The target is filamentous hemagglutinin from Gammaproteobacteria, or possibly one domain of it. The site is a helical surface with a neighbouring strand and loops, and the binder is a 119-residue nanobody.

Target sequence: MQRLDAGDEFNKVQSKNYPNNEVYIQRPDGNGYYRVDSYNPIKGEIVSRKLTQLSEVSEATAKSYISEAITKYPSGATIAKVPSSGSLGGQKLQGTVILEVPPQNGVIPKAILDSANKAGVLIRDTNGKVY

Starting nanobody: EVKLVESGGGLVQPGGSLRLSCAASGFTVDDYATGWYRQTPGKQRDLVADIARGDLTIYGDSVKGRFTISRDNTKNTVYLQMNSLKPEDTAVYYCARHDFYYDGDRYYWGQGTQVTVSS

Predicted starting complex, target first:
Amino acid sequence: MQRLDAGDEFNKVQSKNYPNNEVYIQRPDGNGYYRVDSYNPIKGEIVSRKLTQLSEVSEATAKSYISEAITKYPSGATIAKVPSSGSLGGQKLQGTVILEVPPQNGVIPKAILDSANKAGVLIRDTNGKVY
Amino acid sequence: EVKLVESGGGLVQPGGSLRLSCAASGFTVDDYATGWYRQTPGKQRDLVADIARGDLTIYGDSVKGRFTISRDNTKNTVYLQMNSLKPEDTAVYYCARHDFYYDGDRYYWGQGTQVTVSS
Repeated sequence: MQRLDAGDEFNKVQSKNYPNNEVYIQRPDGNGYYRVDSYNPIKGEIVSRKLTQLSEVSEATAKSYISEAITKYPSGATIAKVPSSGSLGGQKLQGTVILEVPPQNGVIPKAILDSANKAGVLIRDTNGKVY
Repeated sequence: EVKLVESGGGLVQPGGSLRLSCAASGFTVDDYATGWYRQTPGKQRDLVADIARGDLTIYGDSVKGRFTISRDNTKNTVYLQMNSLKPEDTAVYYCARHDFYYDGDRYYWGQGTQVTVSS
């Protein structure tokens, strides 16, 4: 039996707010897949979820979450034709890349907000607050 | 075949500068997070600098303000300009492509280039 860690539980709870979860994306090199945590094609939401306090980690760590999101979800990426994709298989991934986090305890450093903005990544908490 | 070839390492005095180059083949450097890591004996490889899609740059705390990472997509090459070098910057520097897989991160490594900072 695998114990759910805090990050897995966070992902499980928040995934209930989205119509599609754990959506597989074809990689540029054709080897394996990326996996989107949650996806809403109607609202245009491509969600990368991290259980983190952005004011409490290093700048490098916070930026690595942004780097991961934009690397995994390139514009126009193809949703893999695998059974779990259902009718989404073969469609192009579209929408805004969102870094979804828990409500933040402190002020997110400007350097992180600027990096997210430049990368086209929206930082949003689970209450819907956009930073 | 993914291949990363570093050059530019050497011996330099404290306060000096070096420029490292990483020529990549088998992939387009703009498609992946590509950057520099360094390792001293007995320790894990630490992030020095990384450049991702959209020119997002990430620096380790100890090199911020002194090192600059850049990318030339026409040459499929990543560079590390190292200024104000200190003895603690002495390490083997590796170029790496950082892959984000759903079941864990993976890296493709170059062979490494030695940088030695001493008086």

Residues are numbered sequentially along each chain, not by an antibody scheme. Every structure and binding outcome here is computed rather than measured. Each round makes one change to the parent sequence, meaning the best design so far, and is compared with it.

Q: In CDR3, the binder's F100 rests against target E68, T71 and K72. Does F100D favour or disfavour binding?

A: It is predicted to disfavour binding strongly. The variant has no reliable pose, so its contacts cannot be read. Aspartate probably gives up the ring's broad packing while bringing a negative charge close to target E68.

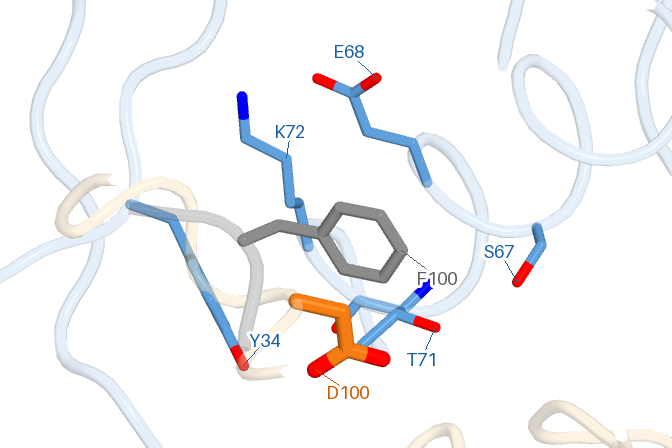
F100D laid onto the parent's pose, with the old side chain gray, the new one orange, and target E68, T71 and K72 blue. Only one of the repeated predictions is pictured each time, with dashes for its possible hydrogen bonds; only those that persist from model to model count as bonds in the text.

Q: The binder's A52, in CDR2, sits against target S67. Would A52L hurt the binder's grip?

A: Yes, predicted binding is far weaker. No trustworthy complex emerges, which suggests that leucine needs more room than the target helix leaves here.

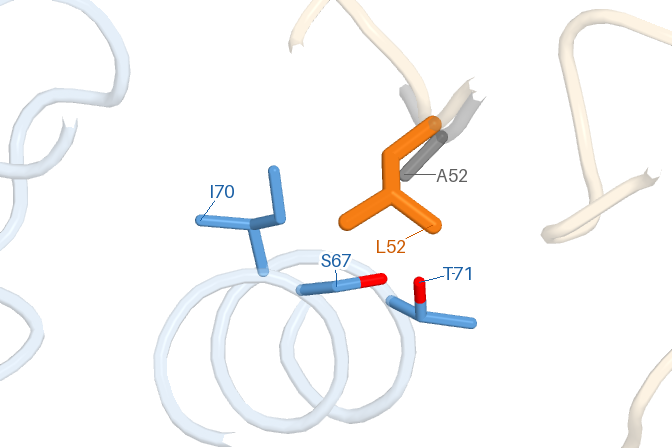
A52L laid onto the parent's pose, beside target S67, I70 and T71.

Q: Y102 in CDR3 leans on target Y24 and R35. Would Y102D make the binder better?

A: Probably, yes, and by a large predicted margin. The aspartate loses target Y24 but stays against R35 and forms a salt bridge with it. Pairing with that positive charge seems worth more than the aromatic contact. Y102D joins the parent sequence.

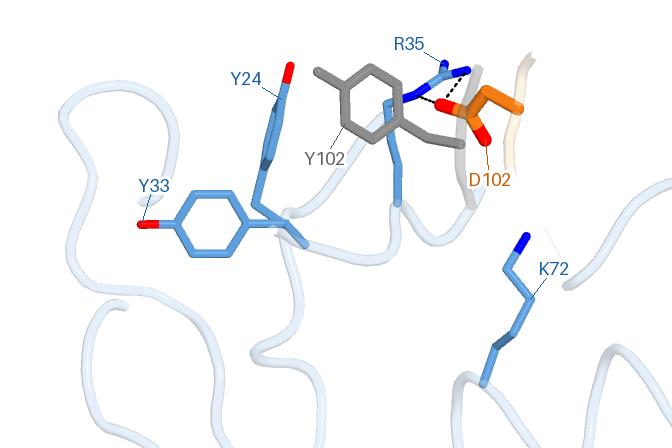
Y102D with target Y24, Y33, R35 and K72.

Q: T57 in CDR2 only grazes target K63. Is binding stronger or weaker with T57W?

A: Much weaker, as modelled. Tryptophan makes no more of that contact, while binder R53 loses a hydrogen bond to the backbone of target I70 and binder I58 leaves target S64. The bulky ring may unsettle its CDR2 neighbours.

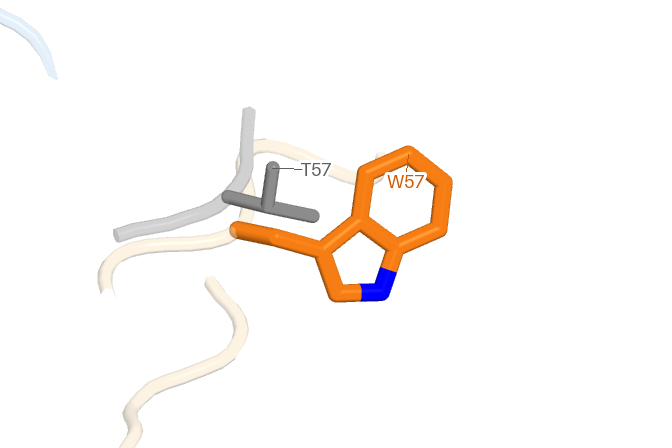
T57W, with no target residue near enough to draw.

Q: In CDR1, Y32 lies against target P28 and hydrogen-bonds to both the backbone and side chain of target D29. Does Y32G favour or disfavour binding?

A: It disfavours predicted binding. Glycine merely brushes target T71, binder D31 leaves target P28, and binder R97 loses its salt bridge to target D29. CDR3 gains backbone hydrogen bonds with target R27 and R35, and R97 no longer crowds the like-charged target R27, but this apparently cannot replace what the tyrosine supplies.

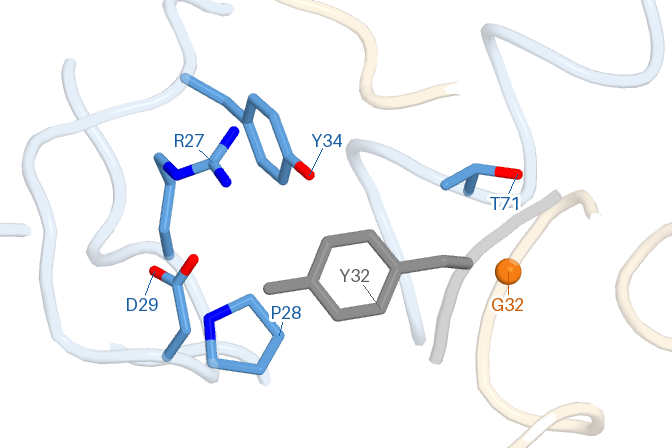
Y32G with target R27, P28, D29 and T71.

Q: I58 in CDR2 nestles among target A60, K63 and S64. Would I58M loosen the binder's hold?

A: Yes, it is expected to weaken binding. Methionine keeps only the contact with target K63. Both side chains are hydrophobic, so isoleucine's compact, branched shape is probably what suits this patch of helix.

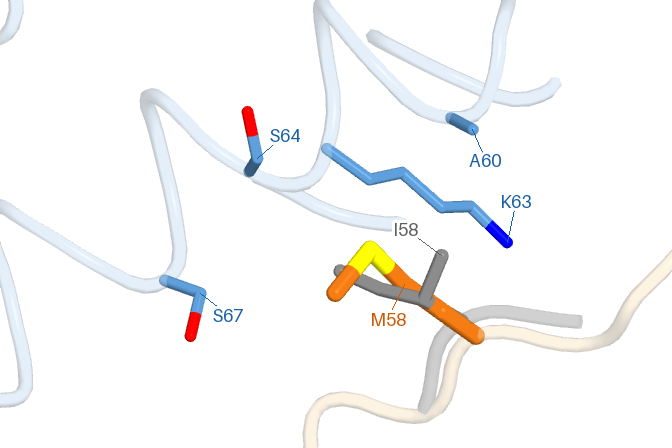
I58M with target A60, K63, S64 and S67.

Q: In the current parent sequence, F100 covers target S67, E68, T71 and K72. Would F100M improve the binder?

A: Probably not; the prediction is far worse. Methionine still meets target E68 and K72 and adds a backbone hydrogen bond to the latter, but it loses S67 and T71. A flexible chain seems a poor substitute for a flat ring spanning turns of a helix.

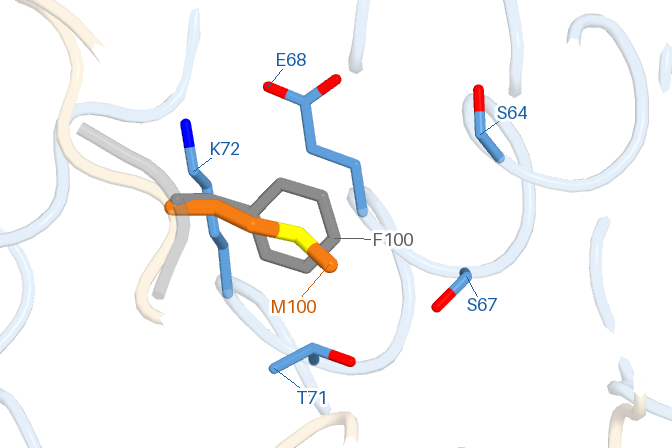
F100M with target S67, E68, T71 and K72.

Q: The binder's A52 now makes only light contact with target S67 and T71. Which word fits binding with A52Y, stronger or weaker?

A: Weaker, by a wide computed margin. The variant settles into no dependable pose. As with leucine, crowding is the likely cause: a lightly touching residue need not have spare room around it.

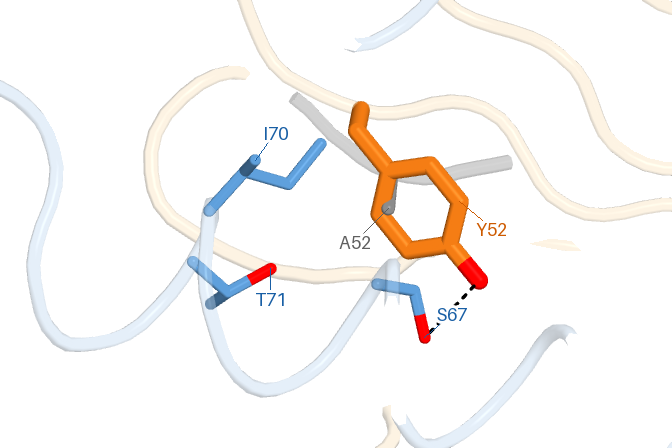
A52Y with target S67, I70 and T71.

Q: G54 in CDR2 skims target K118. Does G54D favour or disfavour binding?

A: Neither, in the prediction. Aspartate lightly touches target K118 and A119 without forming a salt bridge, so it probably adds little at this edge of the site. The parent sequence keeps glycine.

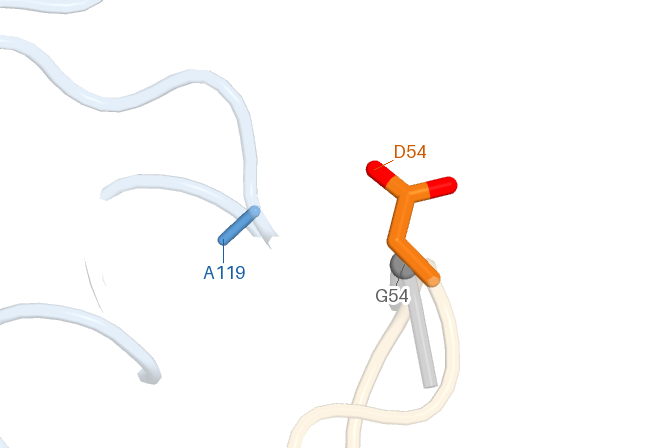
G54D beside target A119.

Q: Binder F100 still lies across target S67, E68, T71 and K72. Would F100D hurt the grip now that Y102D is present?

A: Yes, modelled binding falls sharply, again without a credible pose. The salt bridge at binder position 102 apparently cannot compensate for losing the ring.

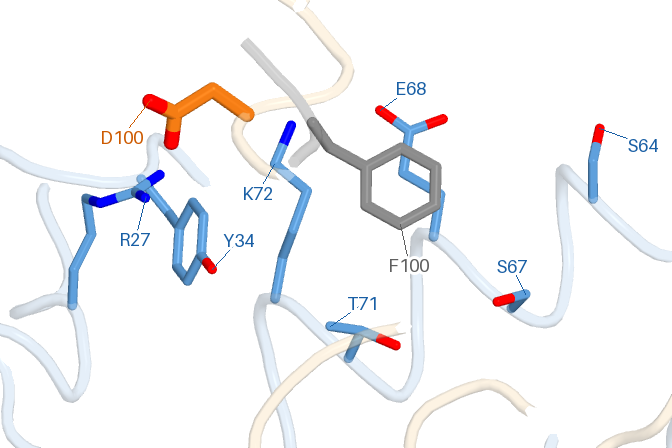
F100D laid onto the parent's pose, among target R27, S67, E68, T71 and K72.

Q: A33 in CDR1 is just within reach of target S67 and T71. Would A33P make a better binder?

A: Probably, yes; predicted binding improves. Proline settles against target T71, and backbone hydrogen bonds appear from binder T57 to target K63 and from binder F100 to target R27. Its ring may both fill a small gap and steady the loop. A33P is carried forward with Y102D.

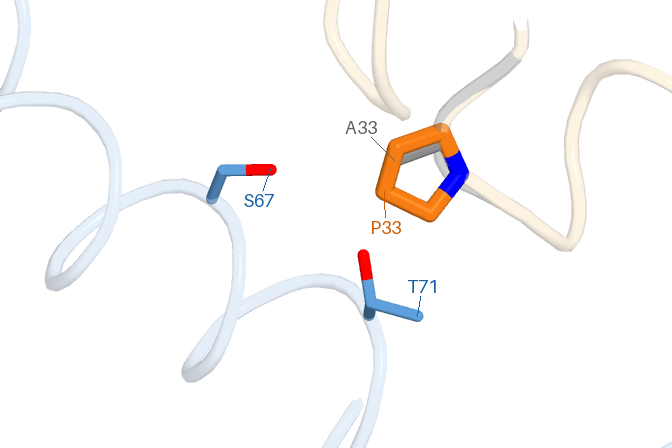
A33P with target S67 and T71.

Q: Binder F100 now has that backbone bond to target R27, alongside its packing against target E68, T71 and K72. Is F100R stronger or weaker?

A: Far weaker, by prediction, and no convincing pose is found. Arginine might in principle pair with target E68, but the results with aspartate, methionine and arginine together suggest that this surface prefers an aromatic ring.

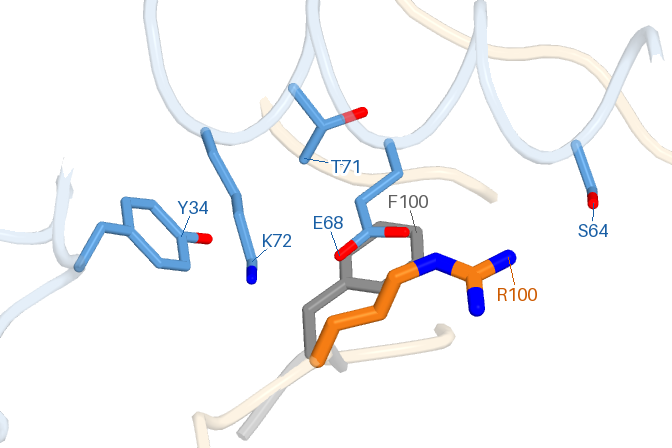
F100R laid onto the parent's pose, near target E68, T71 and K72.

Q: Binder I58 remains tucked against target A60, K63 and S64. Does I58H help or hinder binding?

A: It hinders computed binding. Histidine only grazes target A60 and K63. Binder Y32 and T57 also lose hydrogen bonds to target D29 and K63 respectively, and binder L56 slips off target I70. A flat, polar ring probably cannot reproduce isoleucine's fit.

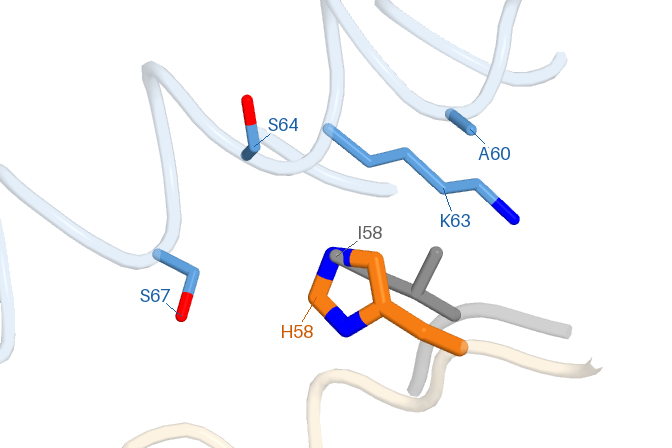
I58H with target A60, K63, S64 and S67.

Q: D31 in CDR1 rests on target P28. Would D31N weaken the binder's grip?

A: No, binding is expected to hold steady. Asparagine keeps the same contact, suggesting that the charge matters little. Elsewhere, binder T57 loses its backbone bond to target K63, while binder D99 no longer sits close to the like-charged target D29. The change is not kept.

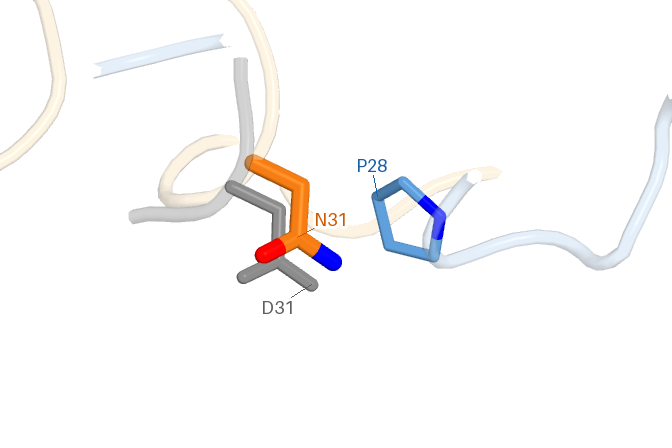
D31N beside target P28.

Q: R53 in CDR2 hydrogen-bonds to the backbone of target I70 and T71 and lies along target I70 and P74. Would R53F make the binder better?

A: Probably not; it looks far worse in the prediction. Phenylalanine retains only the packing against target I70, which binder L56 now loses. Arginine likely suits this spot because it can donate hydrogen bonds to backbone carbonyls near the end of the helix, something a phenyl ring cannot do.

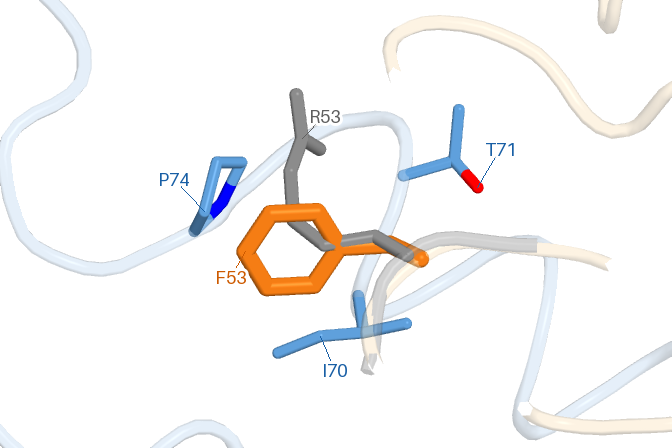
R53F with target I70, T71 and P74.

Q: H98 in CDR3 has no consistent contact with the target. Does H98K make binding stronger or weaker?

A: Stronger, as predicted. Lysine has no lasting contact either, but its neighbour D99 now touches and hydrogen-bonds to target Y34, while binder Y32 loses its bond to the side chain of target D29. An indirect adjustment of CDR3 is plausible, though the contacts do not settle the cause. H98K enters the parent sequence.

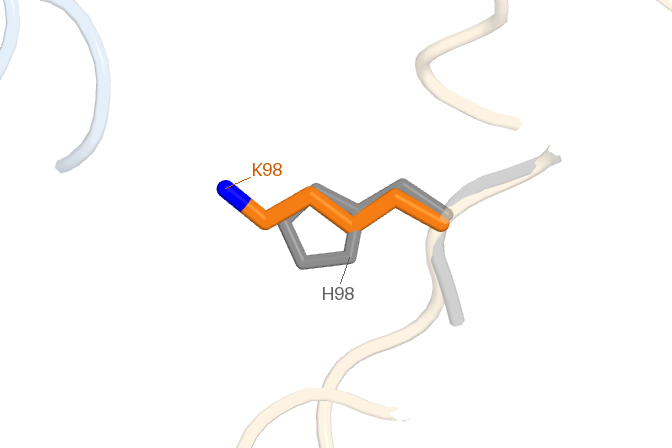
H98K, with no target residue close enough to show.

Q: Binder A52 now just brushes target S67. Does A52T favour or disfavour binding?

A: It does neither in the computed comparison. Threonine hydrogen-bonds to target S67 and fits against S67 and I70, while binder L56 loses target S115. It seems small enough to fit where leucine and tyrosine do not, but the extra contacts bring no net gain. Alanine stays.

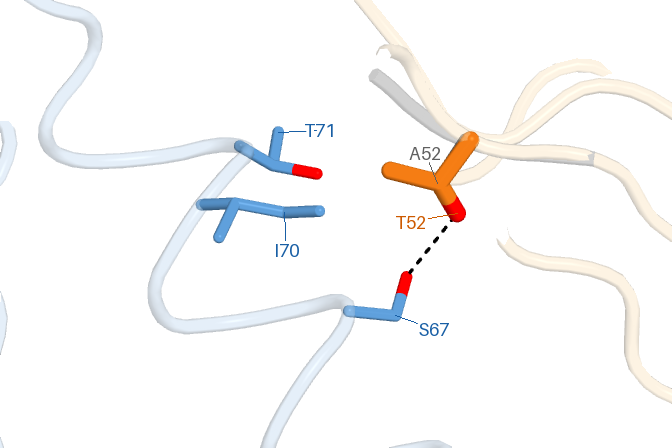
A52T with target S67, I70 and T71.

Q: Binder D31 still sits against target P28. Would D31T hurt the binder's hold?

A: No, predicted binding is about the same. Threonine keeps the contact, as asparagine does, so the position appears tolerant. Binder R53 loses its bond to the backbone of target T71 and binder L56 leaves target S115, at no clear cost. The parent sequence is unchanged.

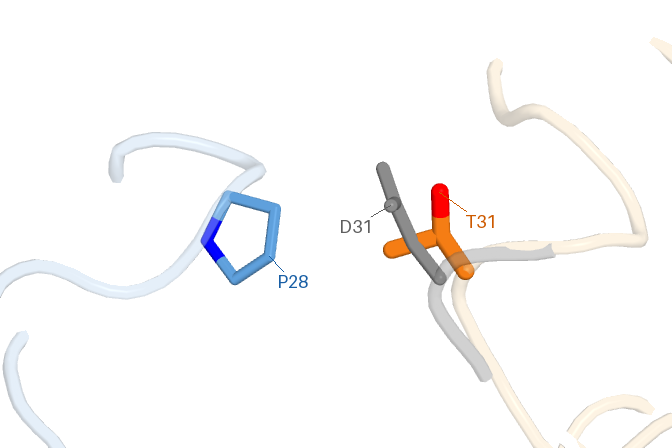
D31T beside target P28.

The best design in the series is A33P/H98K/Y102D. It is predicted to bind far better than the starting nanobody, with a confidently modelled interface.

Final sequence: EVKLVESGGGLVQPGGSLRLSCAASGFTVDDYPTGWYRQTPGKQRDLVADIARGDLTIYGDSVKGRFTISRDNTKNTVYLQMNSLKPEDTAVYYCARKDFYDDGDRYYWGQGTQVTVSS

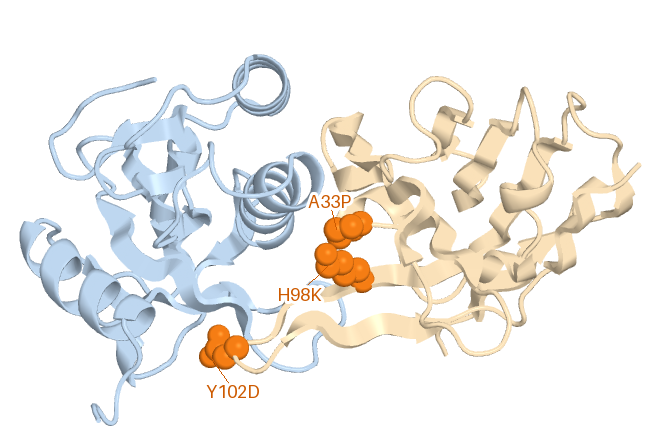
The whole final complex, with the target pale blue, the binder pale orange, and the side chains of A33P/H98K/Y102D as orange spheres.

So what does this target want? Along its helical face, the predictions favour close shape matching: an aromatic F100 across target E68, T71 and K72, a branched hydrophobic I58 among target A60, K63 and S64, and a proline at binder position 33 against target T71. They also favour arginine at binder position 53, bonding to the target backbone. Binder L56 adds packing and binder K64 forms a salt bridge with target E59, though neither is varied here.

On the loop and strand, the predictions favour polar partners: binder Y32 bonding to target D29, and aspartate at binder position 102 facing target R35. Binder D99 similarly pairs with target R27, and lysine is preferred to histidine next door at 98, despite making no steady contact itself.

The binder tolerates the modest changes tried at 31 and 54, and threonine at 52, without predicted gain. The predictions favour avoiding bulky side chains at 52 and 57, methionine or histidine at 58, glycine at 32, phenylalanine at 53, and charged or flexible replacements for the ring at 100.